The target is a DUF1499 domain-containing protein from Pseudomonadota.

Target sequence: MAKQNPIRALVGLMLAAALTATASENGTKPQSSRETNQEALSCLLPSNCVNSFNSYGLEALAFEGDSEQAMALLRATLATFPEATIVSSAPLYLEVIFTTAIGFKDQIEFRIDEPSKRIDFRSRSKFGLYDFNKNRSRMQDFSASFKTVAVDAQKAAKN

Starting minibinder sequence: SQEEDGVKAFELVKELYEAAGGNDKETLDELKKVLKKTKKLLKKKKKLEEEGADEDEIKKVQKKIDEGFMKMDALVFKLAVMLALQ

Structure prediction before any mutation:
Amino acid sequence: MAKQNPIRALVGLMLAAALTATASENGTKPQSSRETNQEALSCLLPSNCVNSFNSYGLEALAFEGDSEQAMALLRATLATFPEATIVSSAPLYLEVIFTTAIGFKDQIEFRIDEPSKRIDFRSRSKFGLYDFNKNRSRMQDFSASFKTVAVDAQKAAKN
Amino acid sequence: SQEEDGVKAFELVKELYEAAGGNDKETLDELKKVLKKTKKLLKKKKKLEEEGADEDEIKKVQKKIDEGFMKMDALVFKLAVMLALQ
């Protein structure tokens, strides 16, 4: 764990604007036993962050099939968004950066929960305390595209 | 509403700056002014929407609200830098 410069830590606290909780470093399997998806995908501020648990009417992405099929749908959906770049991946996890037209970067994390047949997410701005509804709007658009991709995949499998 | 959550976030940062003993009173006063103006603009937008006002008029108020939030982000960044250098 890297030590932070005290000045950078203070600036980070001012920008966060909310109480911080000490987070435990994870590194042992299974990772889900240390953190629920709701904890892992929490928003510090609702003004620049949304998730699938309690943000402005957003819902998790529902899927059928196994986690590999859910990941494939997720990747196919991301391919329809030219502003998206996958920056980290694991079997049940994606980290994605969306770059806005004016160059701001928003981070999206996806976590697949196969037992519940849901993909949970968090979309948050990397800069600014207010996101101009952009994270919510993006996840609404993404959810609509995900449903279309899923339907199209079912049609292709029947043919 | 998400705009109301935005106002709350800037109010919290204002309070945190004061509690931390921040001494850039000019920037803090400007943040307070923009915050007050943006809150008034949010009330104006709500009234215009309830009255069925022209969409162009609502868009003009919305642009001022958005400019207020952008200004507040810049002011908060400056306050954070000034506190670190204090």

All structures and binding outcomes described here come from computation, and none has been measured.

## Step 1: D5E

D5, in the binder's first helix, rests against the target's loop residues P46 and S47 and hydrogen-bonds to its Y56. With the mutation D5E, the binder is predicted to bind about as strongly as before. Glutamate keeps the packing but loses the hydrogen bond, while binder Q2 gains one to the target's S47 backbone, perhaps in compensation. The starting sequence remains the working design.

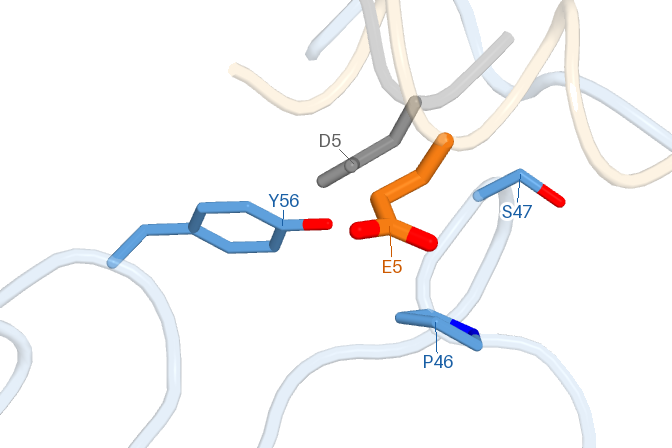
D5E near target P46, S47 and Y56, with the old side chain gray, the new one orange and target residues blue. These views use one predicted model apiece and draw its polar contacts as dashes; the text goes by what most predictions agree on, which may be fewer bonds.

## Step 2: L83A

L83, in the binder's third helix, has no consistent contact with the target. The predicted binding outlook for L83A is neutral. Alanine only grazes target R8, V11 and G12, and the leucine probably had little to contribute. The mutation is not kept.

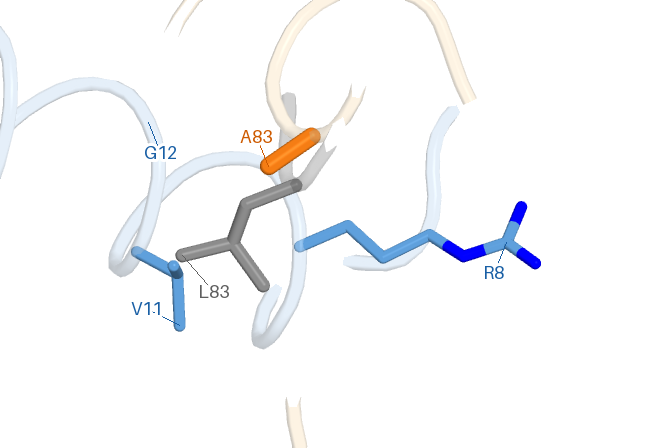
L83A beside target R8, V11 and G12.

## Step 3: L83I

L83I exchanges the same loosely engaged leucine for a β-branched isomer. This likely makes the binder neither tighter nor looser than the working design. Isoleucine brushes target V11, G12 and L15, while binder A80 meets target L15 and binder Q86 hydrogen-bonds to target R8. Position 83 appears tolerant, and leucine stays.

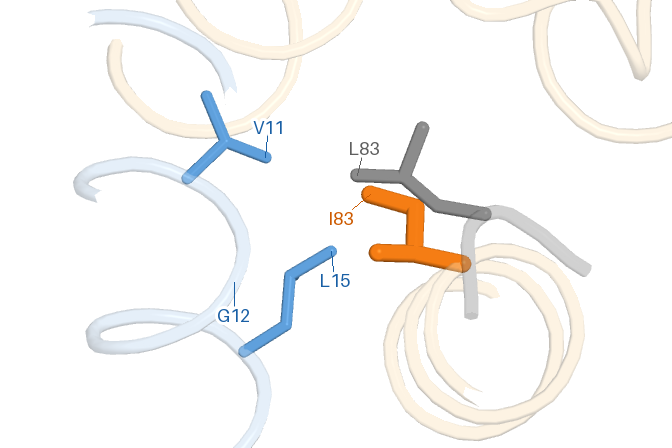
L83I beside target V11, G12 and L15.

## Step 4: D73L

D73, in the third helix, lies against target G128 and hydrogen-bonds to the backbone of L129. There is reason to expect that D73L weakens binding. Leucine contacts target F127 instead, and binder V76 loses touch with target L129. A hydrocarbon side chain cannot hydrogen-bond, so the loop backbone is probably left without a needed partner. The mutation is dropped.

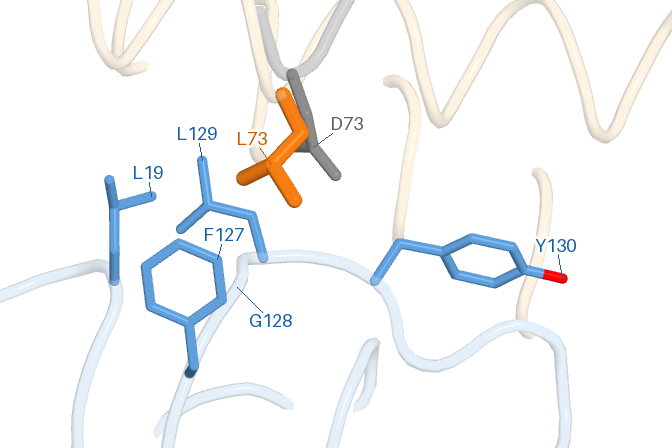
D73L with target L19 and F127 through Y130.

## Step 5: A80I

A80, farther along the third helix, makes no lasting target contact. When evaluated computationally, A80I neither helps nor hurts binding appreciably. Isoleucine reaches the target's helical residues L15 and L19, and binder L16 also meets target L15. Added hydrophobic contact evidently need not bring an advantage, and alanine is retained.

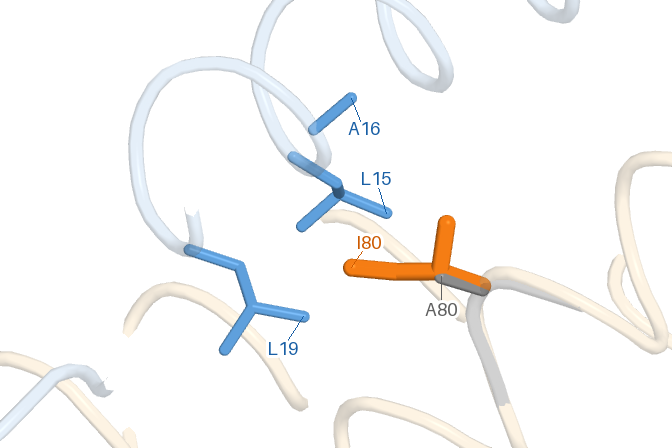
A80I facing target L15, A16 and L19.

## Step 6: D5I

D5I places a hydrophobic residue where aspartate touches target P46 and S47 and hydrogen-bonds to Y56. The predicted effect on binding is strongly detrimental. Isoleucine contacts these same residues but forms no hydrogen bond. Since glutamate loses that bond without penalty, the likelier cause is the loss of an acidic, polar group or a poor fit of the branched side chain. D5 stays.

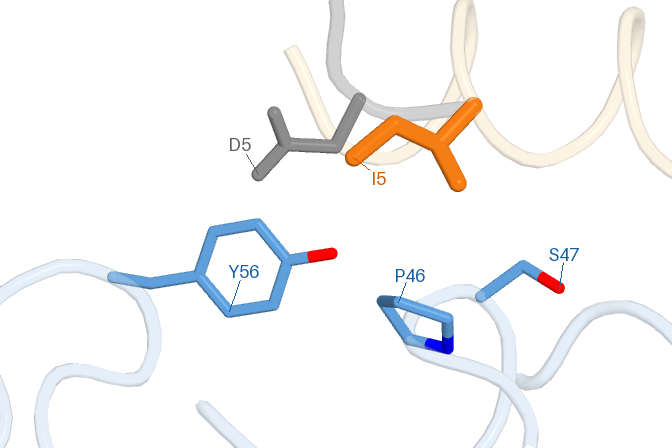
D5I with target P46, S47 and Y56.

## Step 7: E3D

E3, near the start of the first helix, lies against target Y130. If the binder carries E3D, it is expected to bind less strongly. Aspartate keeps the charge but trades packing against Y130 for a hydrogen bond to it. Glutamate's extra methylene may provide a contact worth more than that bond, and E3 is retained.

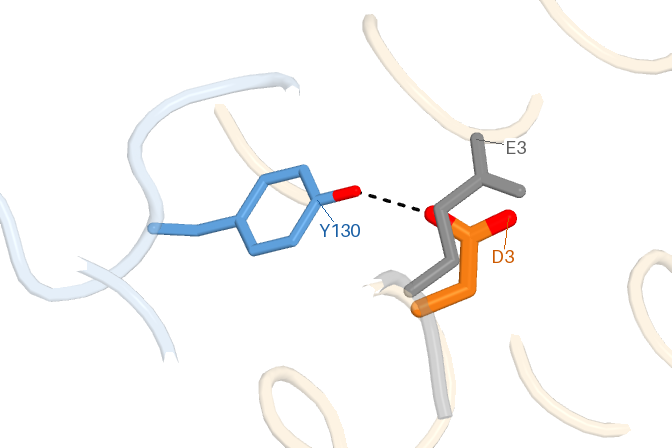
E3D next to target Y130.

## Step 8: E3M

E3M replaces the glutamate beside target Y130 with a long, uncharged side chain. The predicted binding outlook is strongly negative. Methionine still lies against Y130, and binder F77 gains contact with target F127, but target Y56 loses its packing with binder Q2 and its hydrogen bond with D5. Together, the variants suggest that position 3 needs both length and an acidic tip. The mutation is discarded.

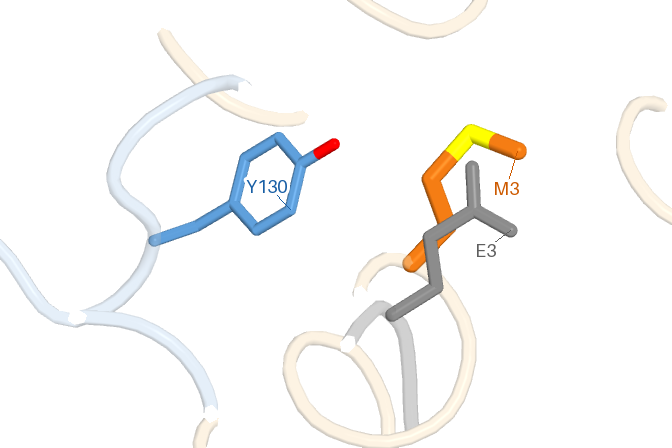
E3M next to target Y130.

## Step 9: F10I

F10, in the first helix, presses against target L129. F10I likely makes the binder looser than the working design. Isoleucine still touches L129, so the contacts alone do not explain the decline, although a broad aromatic ring may fill this space better. Phenylalanine stays.

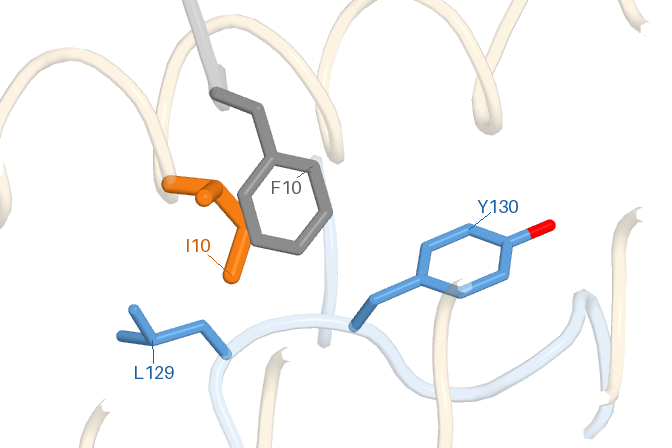
F10I near target L129 and Y130.

## Step 10: A9Q

The binder's A9 makes glancing contact with target L45, S47 and L129. There is reason to expect that A9Q makes binding much weaker. The variant has no reliable modelled placement, so its contacts cannot be read. A long polar side chain may not fit where these target loops approach the first helix. A9 is kept.

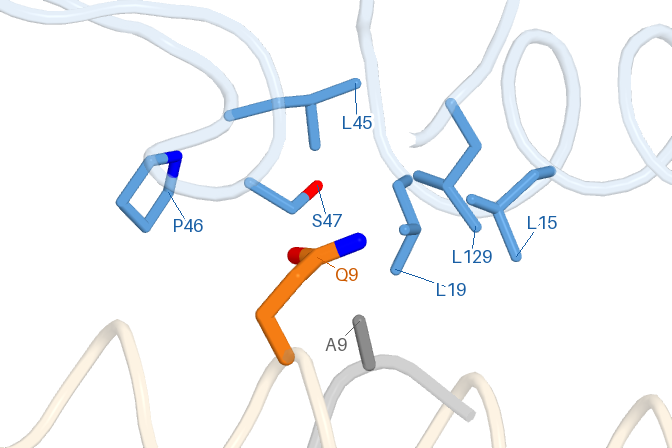
A9Q with target L15, L19, L45, P46, S47 and L129.

## Step 11: G6L

G6, about a helical turn before A9, just skims target S47 and Y130. In the computed evaluation, G6L hurts binding severely. No dependable bound arrangement emerges. Glycine, having no side chain, plausibly lets the helix approach the target more closely than leucine allows. The working design is unchanged.

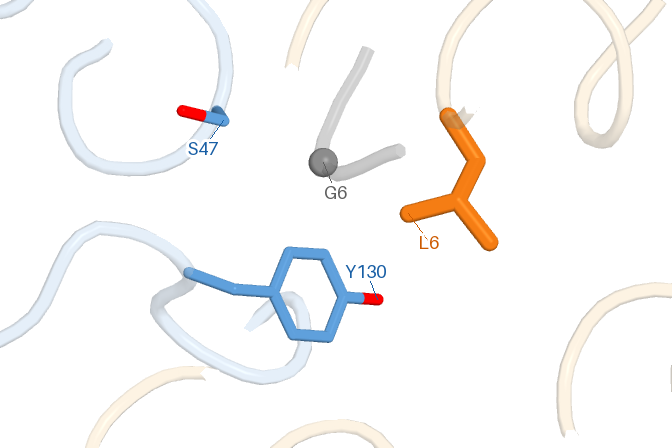
G6L superposed on the working design, near target S47 and Y130.

## Step 12: V13F

The binder's V13 sits against target L129, alongside F10. The modelled effect of V13F on binding is highly unfavorable. The variant's position on the target becomes uncertain, possibly because the ring overfills a space suited to valine. The mutation is set aside.

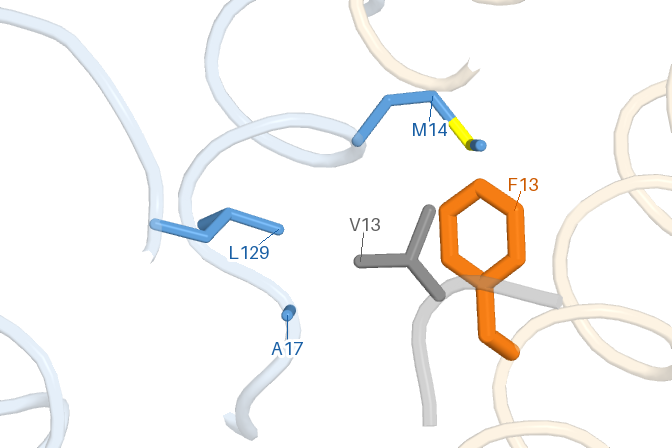
V13F superposed on the working design, near target M14, A17 and L129.

## Step 13: Y17E

Y17, one turn farther along the first helix, has no persistent target contact. With Y17E, the binder is predicted to bind far less strongly. No convincing complex is obtained, and the contacts offer no explanation. Tyrosine may support the binder's own fold, or a charge may be unwelcome near the target's hydrophobic helix. Y17 stays.

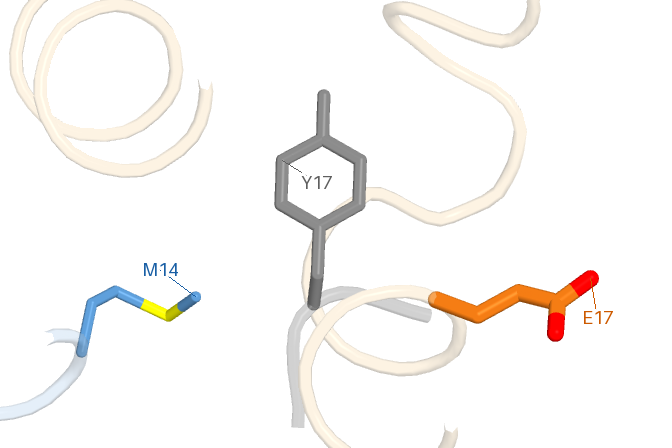
Y17E superposed on the working design, near target M14.

## Step 14: L16A

The binder's L16 lightly touches M14 in the target helix. For L16A, the computed binding outlook is neutral. Alanine settles against M14, which suggests that leucine's bulk is dispensable here. The mutation is not adopted.

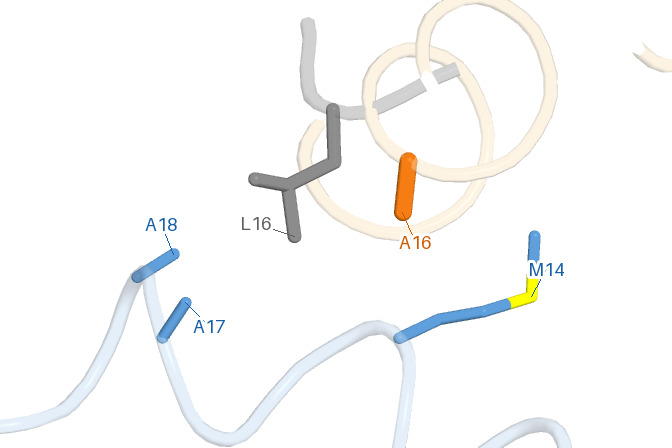
Binder mutation L16A with target M14, A17 and A18.

## Step 15: Q2H

Q2, at the tip of the first helix, contacts target Y56 and N133 and hydrogen-bonds to D131. Q2H likely makes the binder tighter than the working design. Histidine keeps these contacts, adds packing against target S47 and Y130, and gains hydrogen bonds to Y56 and the backbone of P46 and S47. Its flat ring can both donate and accept hydrogen bonds, which probably suits this polar junction of loops. Q2H enters the working design.

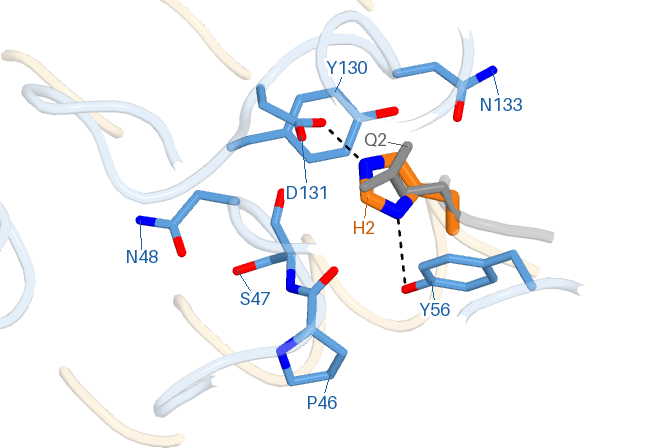
Q2H among target P46, S47, N48, Y56, Y130, D131 and N133.

## Step 16: D73N

In the working design, now carrying H2, D73 still touches target G128 and hydrogen-bonds to the L129 backbone. There is reason to expect that D73N strengthens binding. Asparagine preserves these interactions and adds a hydrogen bond to the backbone of target Y130. Elsewhere, binder H2 bonds to the target's N133 backbone, and binder A9 and F10 settle against target L129 and Y130, respectively. An amide can donate as well as accept hydrogen bonds, so it probably matches the loop backbone better than aspartate, whereas leucine can do neither. D73N is carried forward.

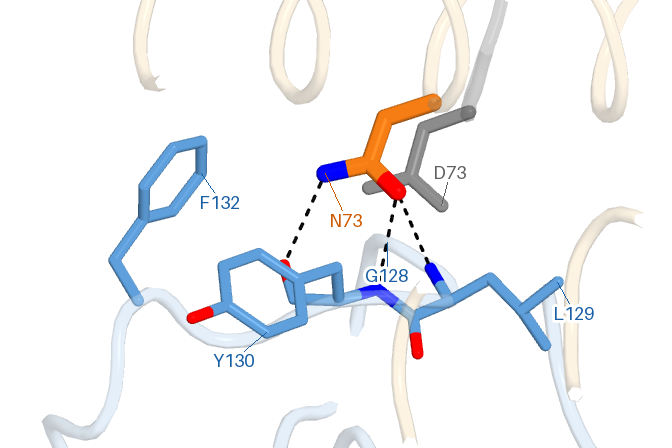
D73N with target G128, L129, Y130 and F132.

## The resulting design

The best design overall is Q2H/D73N, which has a confidently modelled interface and is predicted to bind more strongly than the starting binder.

Final sequence: SHEEDGVKAFELVKELYEAAGGNDKETLDELKKVLKKTKKLLKKKKKLEEEGADEDEIKKVQKKIDEGFMKMNALVFKLAVMLALQ

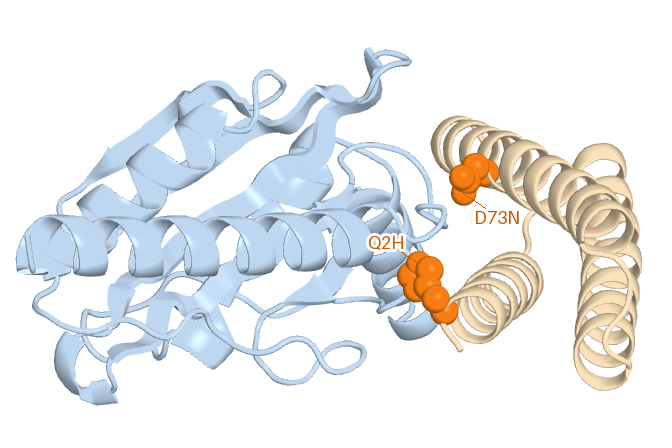
The whole final complex, with the target pale blue, the binder pale orange and the side chains changed from the start as orange spheres.

## What the target asks of a binder

The predictions favor a binder that holds the target's F127–N133 loop with both polar and hydrophobic groups. Histidine at binder position 2 links this loop to target S47 and Y56, and asparagine at 73 pairs with its backbone. Binder A9, F10 and V13 surround target L129, while D66, F69 and M70 cover target F132, though these last positions are untested.

Along the first helix, the predictions favor glutamate at 3, an acidic residue at 5, very small residues at 6 and 9, phenylalanine at 10, compact valine at 13 and tyrosine at 17. Positions 16, 80 and 83, facing the target helix, tolerate the aliphatic replacements tried without gaining from them. The changes predicted to weaken binding, and so best avoided, are hydrophobic replacements at 3, 5 or 73, a shorter acid at 3, added bulk at 6, 9 or 13, isoleucine at 10 and glutamate at 17.